Designing a minibinder against the glutamate synthase large chain

The surface this binder covers on the glutamate synthase [NADPH] large chain is made mostly of beta strands, with adjoining loops and the end of a helix. It mixes lysines and arginines with small side chains, a few nonpolar ones and exposed backbone. Every verdict on binding here comes from computation on modelled structures, and none from experiment.

Target sequence: MKTSPHIQEAIHALSAAFAPLNCIIQAKRKHGFSFTLVNEHGIAKHTERLYPQQYQDEAPLQAVIERVQATLAA

Starting binder, 92 residues: SKIAKELFKKVIKYVLKNVDEEVEIKQEEYALTVYYKKNGKRFQIFVDYDEEDDKVDLIVFKIIGKDLIILLRTRVGFEKSLKLIEESIKNN

Predicted complex (target, then binder):
């Protein structure tokens, strides 16, 4: 009820893109959400706040995923 | 958000007054990231304001290489978030 369909779709996409890292979500309703990527030992690799314009459409969300993938590979 | 800006201003002021080594600050509309060094160790504080619930999601990390070790992850009100950040800086 309080989580928009766009946020739920974005969480699913992030979880899929960064497997096997776990995606821990701090859900917000109107002004976005934050996610933290953790490995199987609970060690975090990335944390970030996303805003609606970054995940309400497929292309911006894909750009976020690619940027974070590049950050993790560096 | 006016409340997020007020929170972040207080956190930044505290960090700059109480950390003598390196400090780096990244401020966004609803999130603040602070990187700081103390006693040769590196830390990250992530302050994530939820305007709808008037809550702060707070994560404190110890940075070891590329790894972020979670020292604290909590969701609290405005004033308690400030106290926890101050305690983290003082005690780490």
């Amino acid at each position: 009820m309080k989580t928009s369909p766009h946020i739920q779709e974005a969480i699913h996409a992030l979880s899929a893109a960064f497997a096997p890292l776990n995606c821990i979500i701090q859900a917000k309703r109107k002004h976005g959400f934050s996610f933290t990527l953790v490995n199987e030992h609970g060690i975090a690799k990335h944390t970030e706040r996303l805003y609606p314009q970054q995940y309400q459409d497929e292309a911006p969300l894909q750009a976020v995923i690619e940027r974070v993938q590049a950050t993790l590979a560096a | 958000s006016k409340i997020a800006k007020e929170l972040f201003k207080k956190v930044i002021k505290y960090v700059l007054k109480n950390v003598d080594e390196e400090v780096e600050i990244k401020q966004e509309e609803y999130a603040l990231t602070v990187y700081y060094k103390k006693n040769g160790k590196r830390f990250q504080i992530f302050v994530d304001y939820d305007e709808e619930d008037d809550k702060v999601d707070l994560i404190v990390f110890k940075i070891i290489g590329k790894d972020l070790i979670i020292l604290l992850r909590t969701r609290v009100g405005f004033e308690k978030s400030l106290k926890l950040i101050e305690e983290s800086i003082k005690n780490n």

At the outset, one end of the binder lies against target Arg29, His31, Arg49 and Tyr51, and the other against target Ile43, Ala44 and Lys45. Substitutions are always in the binder, and each variant is built from and compared with the working design, the best so far.

What happens with A31E, D48Q and Y49D? Binder Ala31 rests on target Arg49, binder Asp48 forms a salt bridge with that arginine and a hydrogen bond to target Ser34, and binder Tyr49 bonds to the arginine through its backbone.

Result: The variant ranks far worse, and the model cannot place it reliably. Losing the charge at position 48 may matter, and adding acids nearby does not rescue the design.

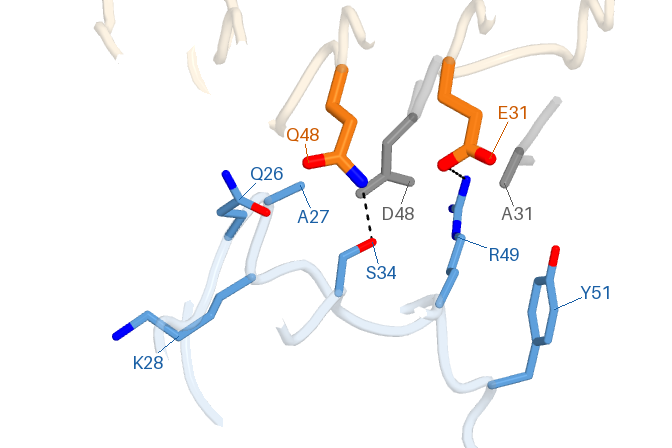
D48Q and A31E near target Ser34 and Arg49, with old side chains gray, new ones orange and target residues blue. Dashes in these pictures mark polar contacts in a single prediction; the discussion ignores those that don't recur across predictions.

How do D48Y, E52D and K66V fare? Besides Asp48, they replace binder Glu52, which touches target Arg29 and bonds to the Lys30 backbone, and binder Lys66, which bonds to the backbone of target Ala74.

Result: It is predicted to bind far worse, with no dependable arrangement of the pair. Tyrosine cannot form the aspartate's salt bridge, though the other substitutions could share the blame.

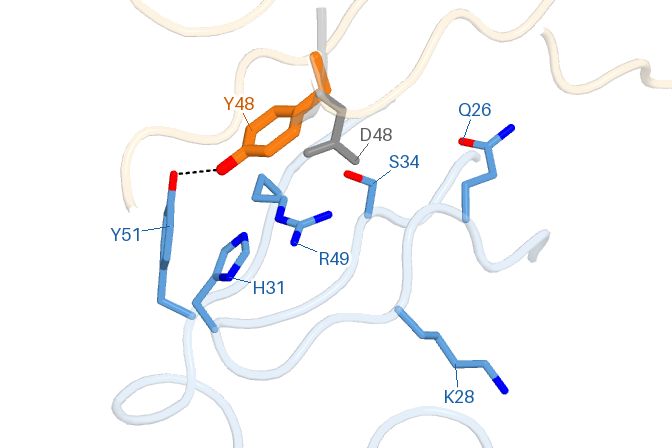
D48Y near target Lys28, Ser34 and Arg49.

What follows from E51D, R73F and K80E? Binder Glu51 only grazes target His31, binder Arg73 brushes target Ile24 and Gln26, and binder Lys80 makes no lasting contact.

Result: This variant is predicted to bind better and becomes the working design. Phe73 lies against target Gln26, while the other two new residues make no steady contact. Binder Asp50 gains a hydrogen bond to target His31 and a salt bridge to Arg49, although binder Tyr49 loses its backbone bond. A neutral ring plausibly suits this positively charged region better than arginine, but its effect is not isolated.

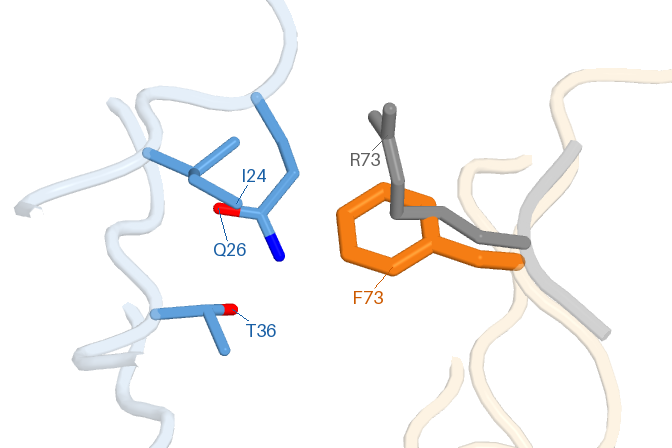
R73F beside target Ile24, Gln26 and Thr36.

What about K66V, D67Q and L68V? Binder Lys66 meets target Ala74, binder Asp67 touches target Ile43 and pairs with Lys45, and binder Leu68 rests on target Ala44, their backbones joined by a hydrogen bond.

Result: It ranks far worse and finds no convincing position on the target. The lost salt bridge and shortened side chains may together loosen this end of the interface.

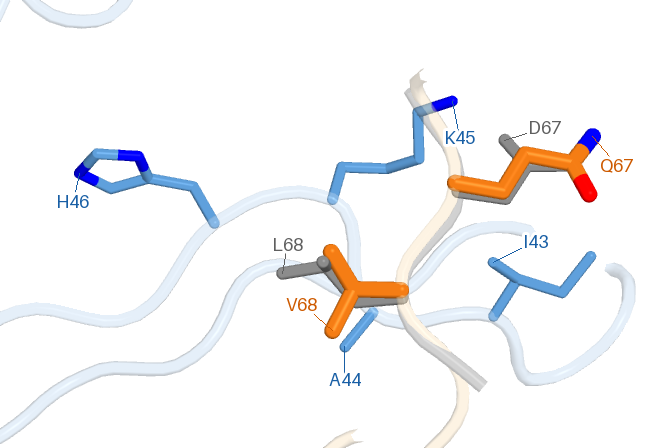
L68V and D67Q by target Ile43, Ala44 and Lys45.

What do Q44T, F46V and F61N do? Binder Gln44 skims target Thr47, binder Phe46 covers target Ser34, Thr47, Glu48 and Arg49, and binder Phe61 covers target Ala44 and Thr47.

Result: By the model, the variant is far less likely to bind, and its placement is uncertain. The two rings probably provide broad packing across the target's strands that smaller side chains cannot match.

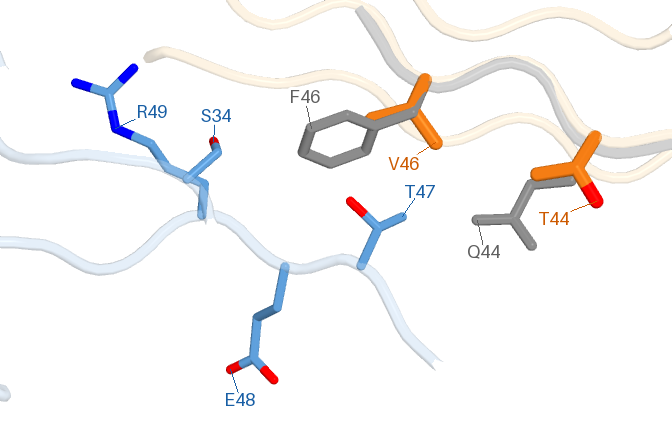
F46V and Q44T, laid onto the earlier design's pose, near target Ser34, Thr47, Glu48 and Arg49.

How does the design respond to Y49Q and F61H? Binder Tyr49 now only brushes target Arg29 and Arg49, while binder Phe61 sits over target Ala44 and Thr47.

Result: It is predicted to bind worse. His61 keeps target Ala44 but loses Thr47, and binder Gln49 just reaches target Arg29. A smaller, more polar ring seems to cover this spot less well.

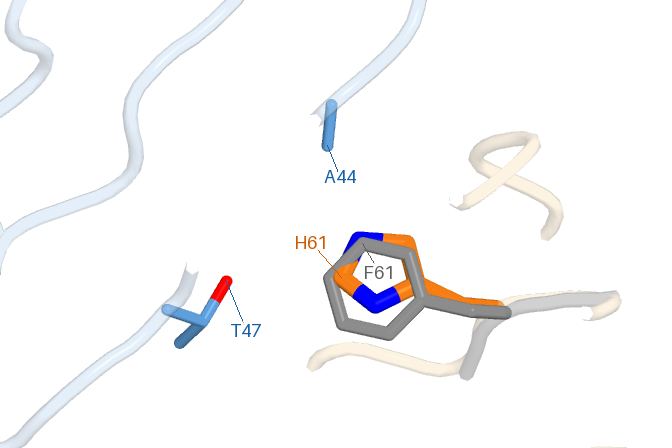
F61H beside target Ala44 and Thr47.

Where do D57Y, L68W and R75Y lead? Binder Asp57 touches target Gln26 and pairs with Arg29, binder Leu68 holds target Ala44, and binder Arg75 sits near the like charge of target Arg29.

Result: The variant ranks worse. Trp68 keeps its hold on target Ala44 and spreads over Lys45, His46 and Thr47. Binder Tyr57 stays on target Gln26 without a salt bridge, and Tyr75 has no steady partner. Binder Phe46 also stops packing against target Ser34, and binder Asp50 loses target His31, so the losses may outweigh the added packing.

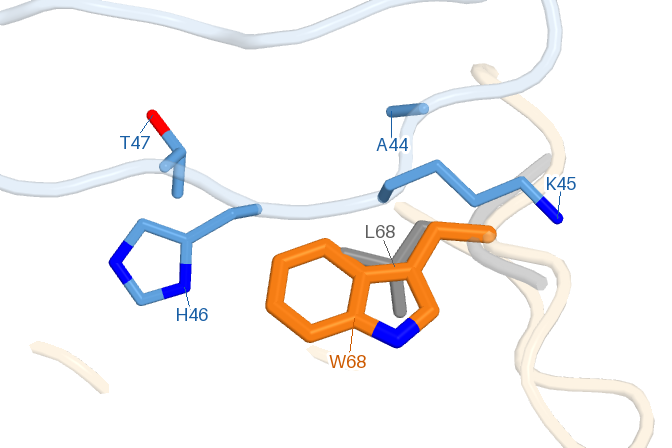
L68W along target Ala44, Lys45, His46 and Thr47.

What comes of Y30E, D48E and K66F? Binder Tyr30 nestles against target His31, Arg49 and Tyr51, binder Asp48 engages target Arg29, Ser34 and Arg49, and binder Lys66 bonds to target Ala74.

Result: These are predicted to weaken binding greatly, and no trustworthy complex emerges. Glutamate keeps the charge at position 48, so length may matter there, but the loss of nonpolar packing at 30 or of the lysine could also explain it.

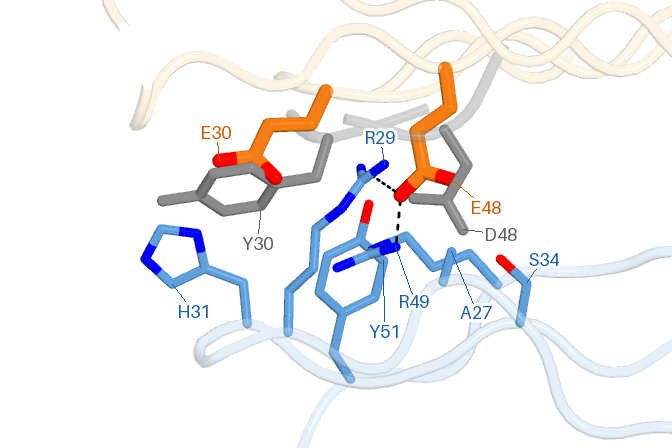
D48E and Y30E among target Arg29, His31, Ser34, Arg49 and Tyr51.

What is the effect of E28D, D57N and I64K? Binder Glu28 touches and hydrogen bonds to target Tyr51, binder Asp57 meets target Gln26 and Arg29, and binder Ile64 has no regular contact.

Result: It ranks about the same and is not kept. Asp28 and Asn57 still touch target Tyr51 and Gln26 respectively, but the hydrogen bond and salt bridge are gone. Binder Asp50 releases target His31 and Arg49 as binder Tyr49 regains its backbone bond. The lost polar contacts appear dispensable or compensated.

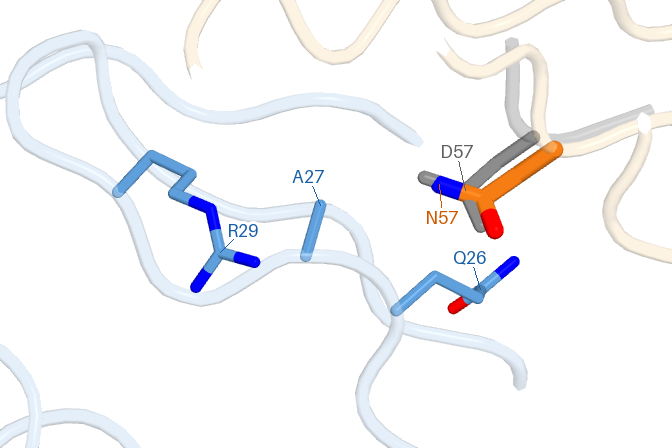
D57N near target Gln26, Ala27 and Arg29.

What do E52Q, L68M and I70T bring? Binder Glu52 bonds to the backbone of target Lys30, while binder Leu68 and Ile70 both rest on target Ala44.

Result: By the model, this variant is less likely to bind. Gln52 keeps its bond, and Met68 adds target Lys45, His46 and Thr47. However, Thr70 leaves target Ala44 and merely grazes Gly42, and binder Phe46 loses target Arg49. Lost nonpolar cover may outweigh the wider reach at 68.

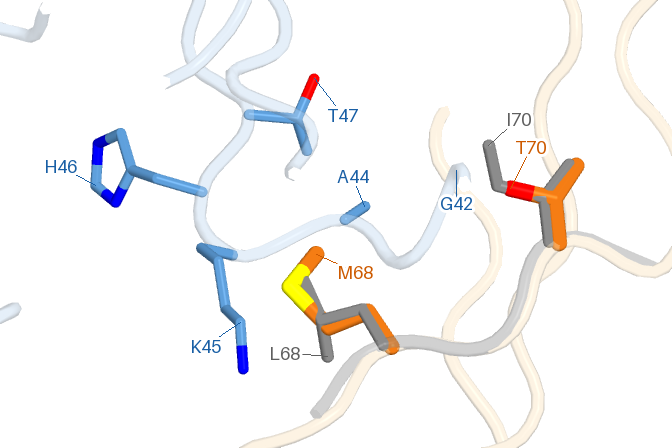
L68M and I70T near target Gly42, Ala44, Lys45, His46 and Thr47.

How do E29D and Y30L compare? Binder Glu29 grazes target Tyr51, while binder Tyr30 lies against target His31, Arg49 and Tyr51, bonding to the last through its backbone.

Result: Predicted binding hardly changes, and the working design stays. Leu30 preserves those contacts and Asp29 remains marginal. Binder Asp50 again loses its partners as Tyr49 regains its bond, and Phe73 reaches target Ile24. Position 30 apparently does not need an aromatic ring.

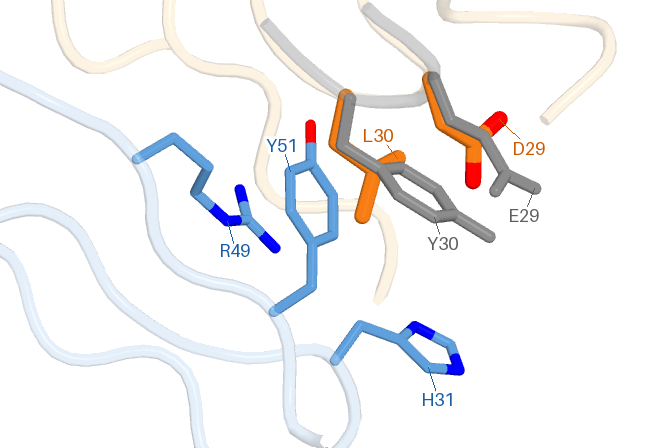
Y30L and E29D beside target His31, Arg49 and Tyr51.

What happens with V19T, T33Y and E86K? None of the three original binder residues touches the target consistently.

Result: The substitutions are predicted to strengthen binding, and all are carried forward. Tyr33 leans on target Glu48, a contact binder Phe46 gives up, and hydrogen bonds to the backbone of target Arg49. Binder Asp48 also packs against that arginine. Since Thr19 and Lys86 make no steady contact, the likeliest explanation is that tyrosine spans a gap that threonine cannot.

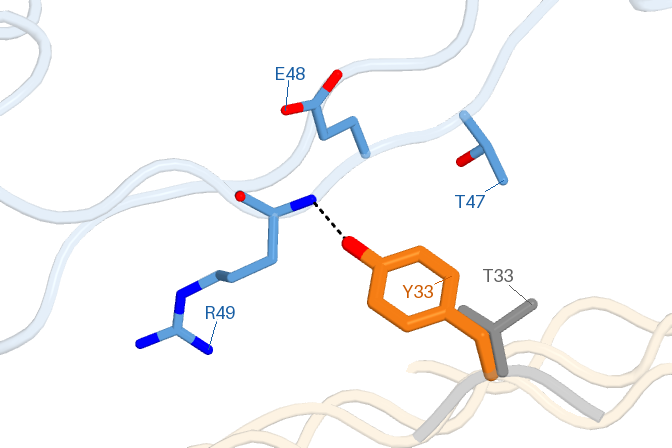
T33Y beside target Thr47, Glu48 and Arg49.

How do Y33D and R75D fare? Binder Tyr33 holds target Glu48 and Arg49, and binder Arg75 sits near the positive charge of target Lys28.

Result: The variant ranks far worse. Neither aspartate finds a lasting partner, and binder Phe46 loses target Arg49, though binder Asp57 gains target Ala27. Aspartate at 33 is probably too short, and target Glu48 may repel it.

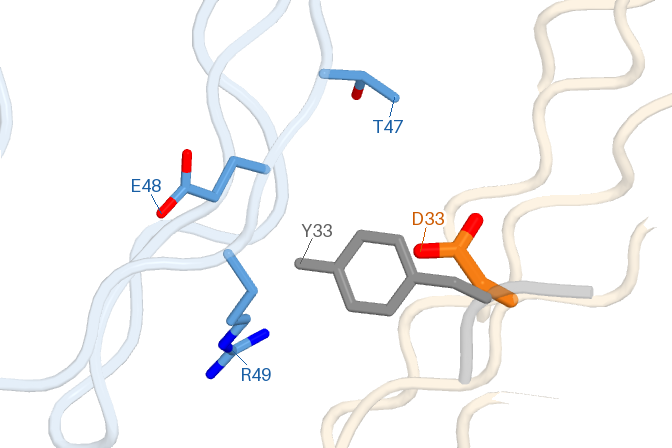
Y33D near target Thr47, Glu48 and Arg49.

What about Y33T, Q44M and F73M? Besides binder Tyr33, they replace Gln44, which skims target Thr47, and Phe73, which rests on target Gln26.

Result: It is predicted to bind worse. Thr33 loses the tyrosine's contacts, while Met44 and Met73 only brush target Thr47 and Gln26 respectively. This fits a role for the rings at 33 and 73 without separating them.

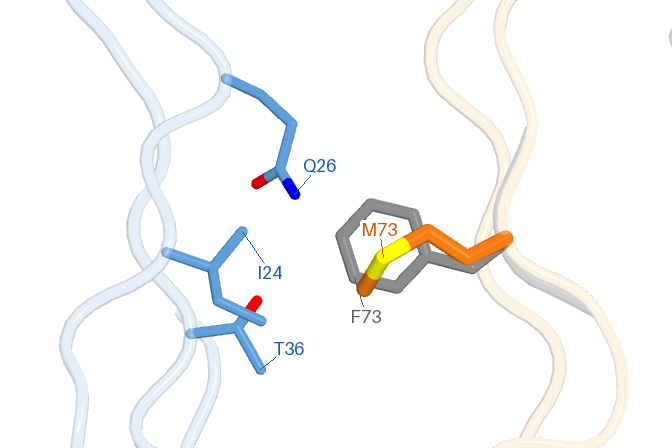
F73M beside target Ile24, Gln26 and Thr36.

Where do D50L, K66M and L68Y lead? Binder Asp50 now touches target Lys28, while binder Lys66 and Leu68 bond to the backbones of target Ala74 and Ala44.

Result: The model finds binding far less likely. Leu50 lies on target Ala27 and Arg29, but Met66 and Tyr68 both lose hold. Binder Tyr30 also loses hydrogen bonds and binder Asp57 leaves target Gln26, suggesting a disturbance across the interface.

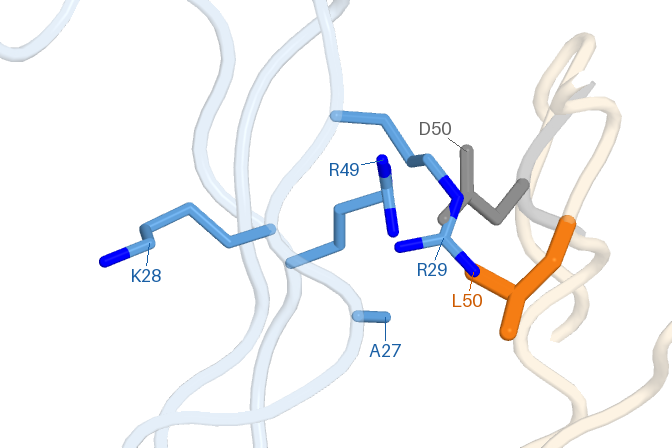
D50L near target Ala27, Lys28, Arg29 and Arg49.

What follows from D48P, D53R and D57T? These binder aspartates form salt bridges with target Arg49, Arg29 and Lys28 respectively.

Result: The variant ranks far worse and cannot be placed with confidence. Removing three acids while adding an arginine probably spoils the charge match, and proline may distort the binder's strand.

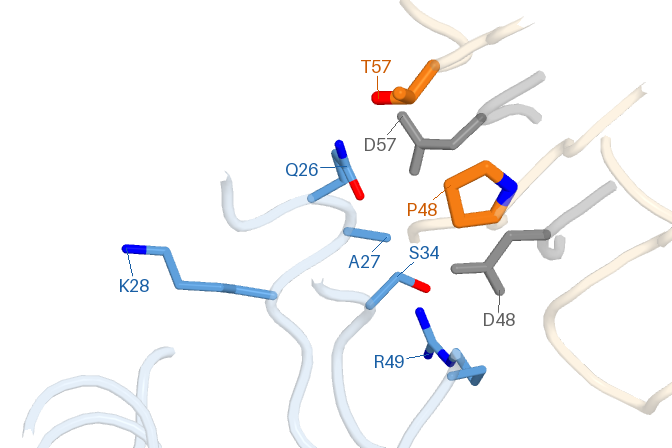
D48P and D57T near target Gln26, Lys28, Ser34 and Arg49.

What do Y30L, Q44K and D51T do? Binder Tyr30 now also hydrogen bonds to target His31, which binder Asp51 just grazes, and binder Gln44 skims target Thr47.

Result: It ranks about the same and is set aside. Leu30 keeps the packing but not the bond to target His31, Thr51 forms one, and Lys44 remains marginal. The exchanged bonds may balance out.

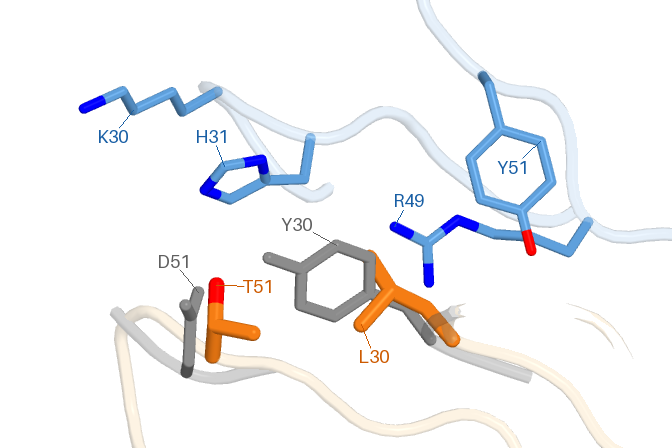
Y30L and D51T around target Lys30, His31, Arg49 and Tyr51.

And Y30L, D51T and S88A? Binder Tyr30 and Asp51 start with the same contacts, and binder Ser88 has no regular partner.

Result: Predicted binding is essentially unchanged, so the working design stays. Leu30 packs as before, but Thr51 only brushes target His31, suggesting that its hydrogen bond is easily lost.

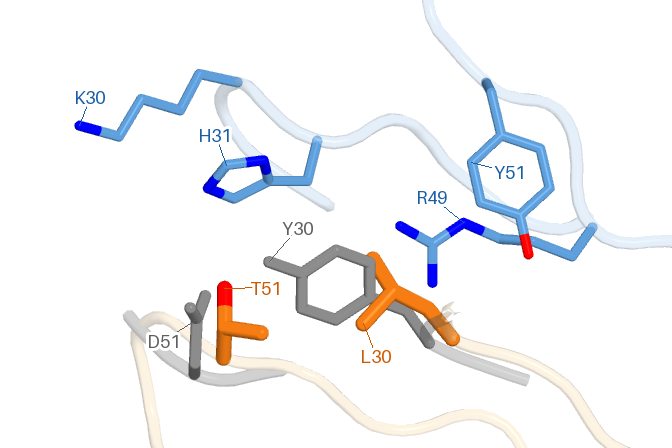
Y30L and D51T near target His31, Arg49 and Tyr51.

What comes of D51T and F78V? Binder Asp51 lightly touches target His31, and binder Phe78, in a helix, makes no lasting contact.

Result: The variant ranks better and becomes the working design. Thr51 bonds to target His31, and Val78 has no steady partner. Binder Asp48 gains a salt bridge to target Lys28, and binder Phe46 and Tyr49 recover target Glu48 and Arg49, while binder Tyr30 and Glu52 each lose a hydrogen bond. Since the other D51T variants bring no gain, F78V may help indirectly, but the contacts do not settle the cause.

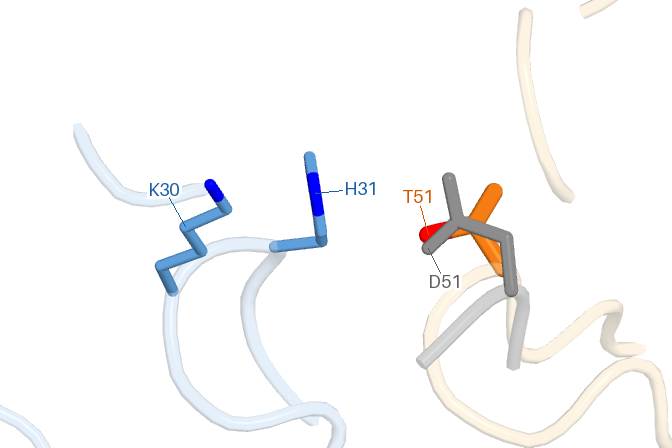
D51T beside target Lys30 and His31.

This is the best design overall, carrying V19T, T33Y, E51T, R73F, F78V, K80E and E86K. It ranks far better than the start, with a confidently modelled interface.

Final binder: SKIAKELFKKVIKYVLKNTDEEVEIKQEEYALYVYYKKNGKRFQIFVDYDTEDDKVDLIVFKIIGKDLIILLFTRVGVEESLKLIKESIKNN

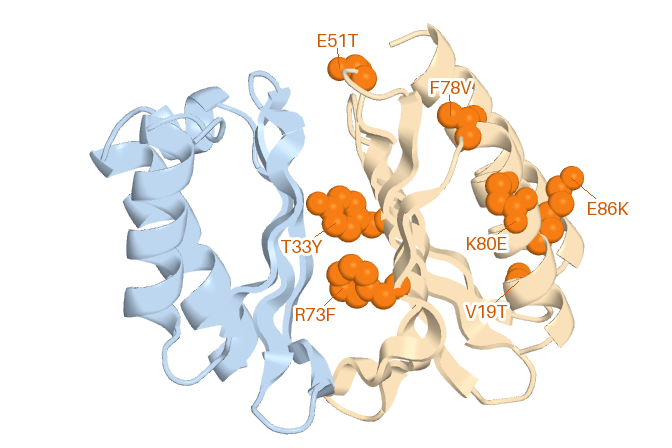
The final complex, with the target pale blue, the binder pale orange and side chains that differ from the start as orange spheres.

The predictions favor a binder that lays aromatic rings across the target's strands: Phe46 and Phe61 around target Thr47, Tyr33 reaching target Glu48 and the Arg49 backbone, and Phe73 against target Ile24 and Gln26. They also favor acids facing target Lys28, Arg29 and Arg49, especially binder Asp48. Every variant replacing it ranks far worse, though none changes it alone.

At one end, tyrosine or leucine at binder position 30 covers target Arg49 and Tyr51, and threonine at 51 can bond to target His31. At the other, the model favors keeping binder Lys66 by target Ala74, binder Asp67 by target Lys45, and binder Leu68 and Ile70 on target Ala44. With the caution that these substitutions come in groups, the predictions argue against shrinking the rings at 33, 46 and 61, stripping several acids at once, or enlarging position 68 merely to touch more of the target.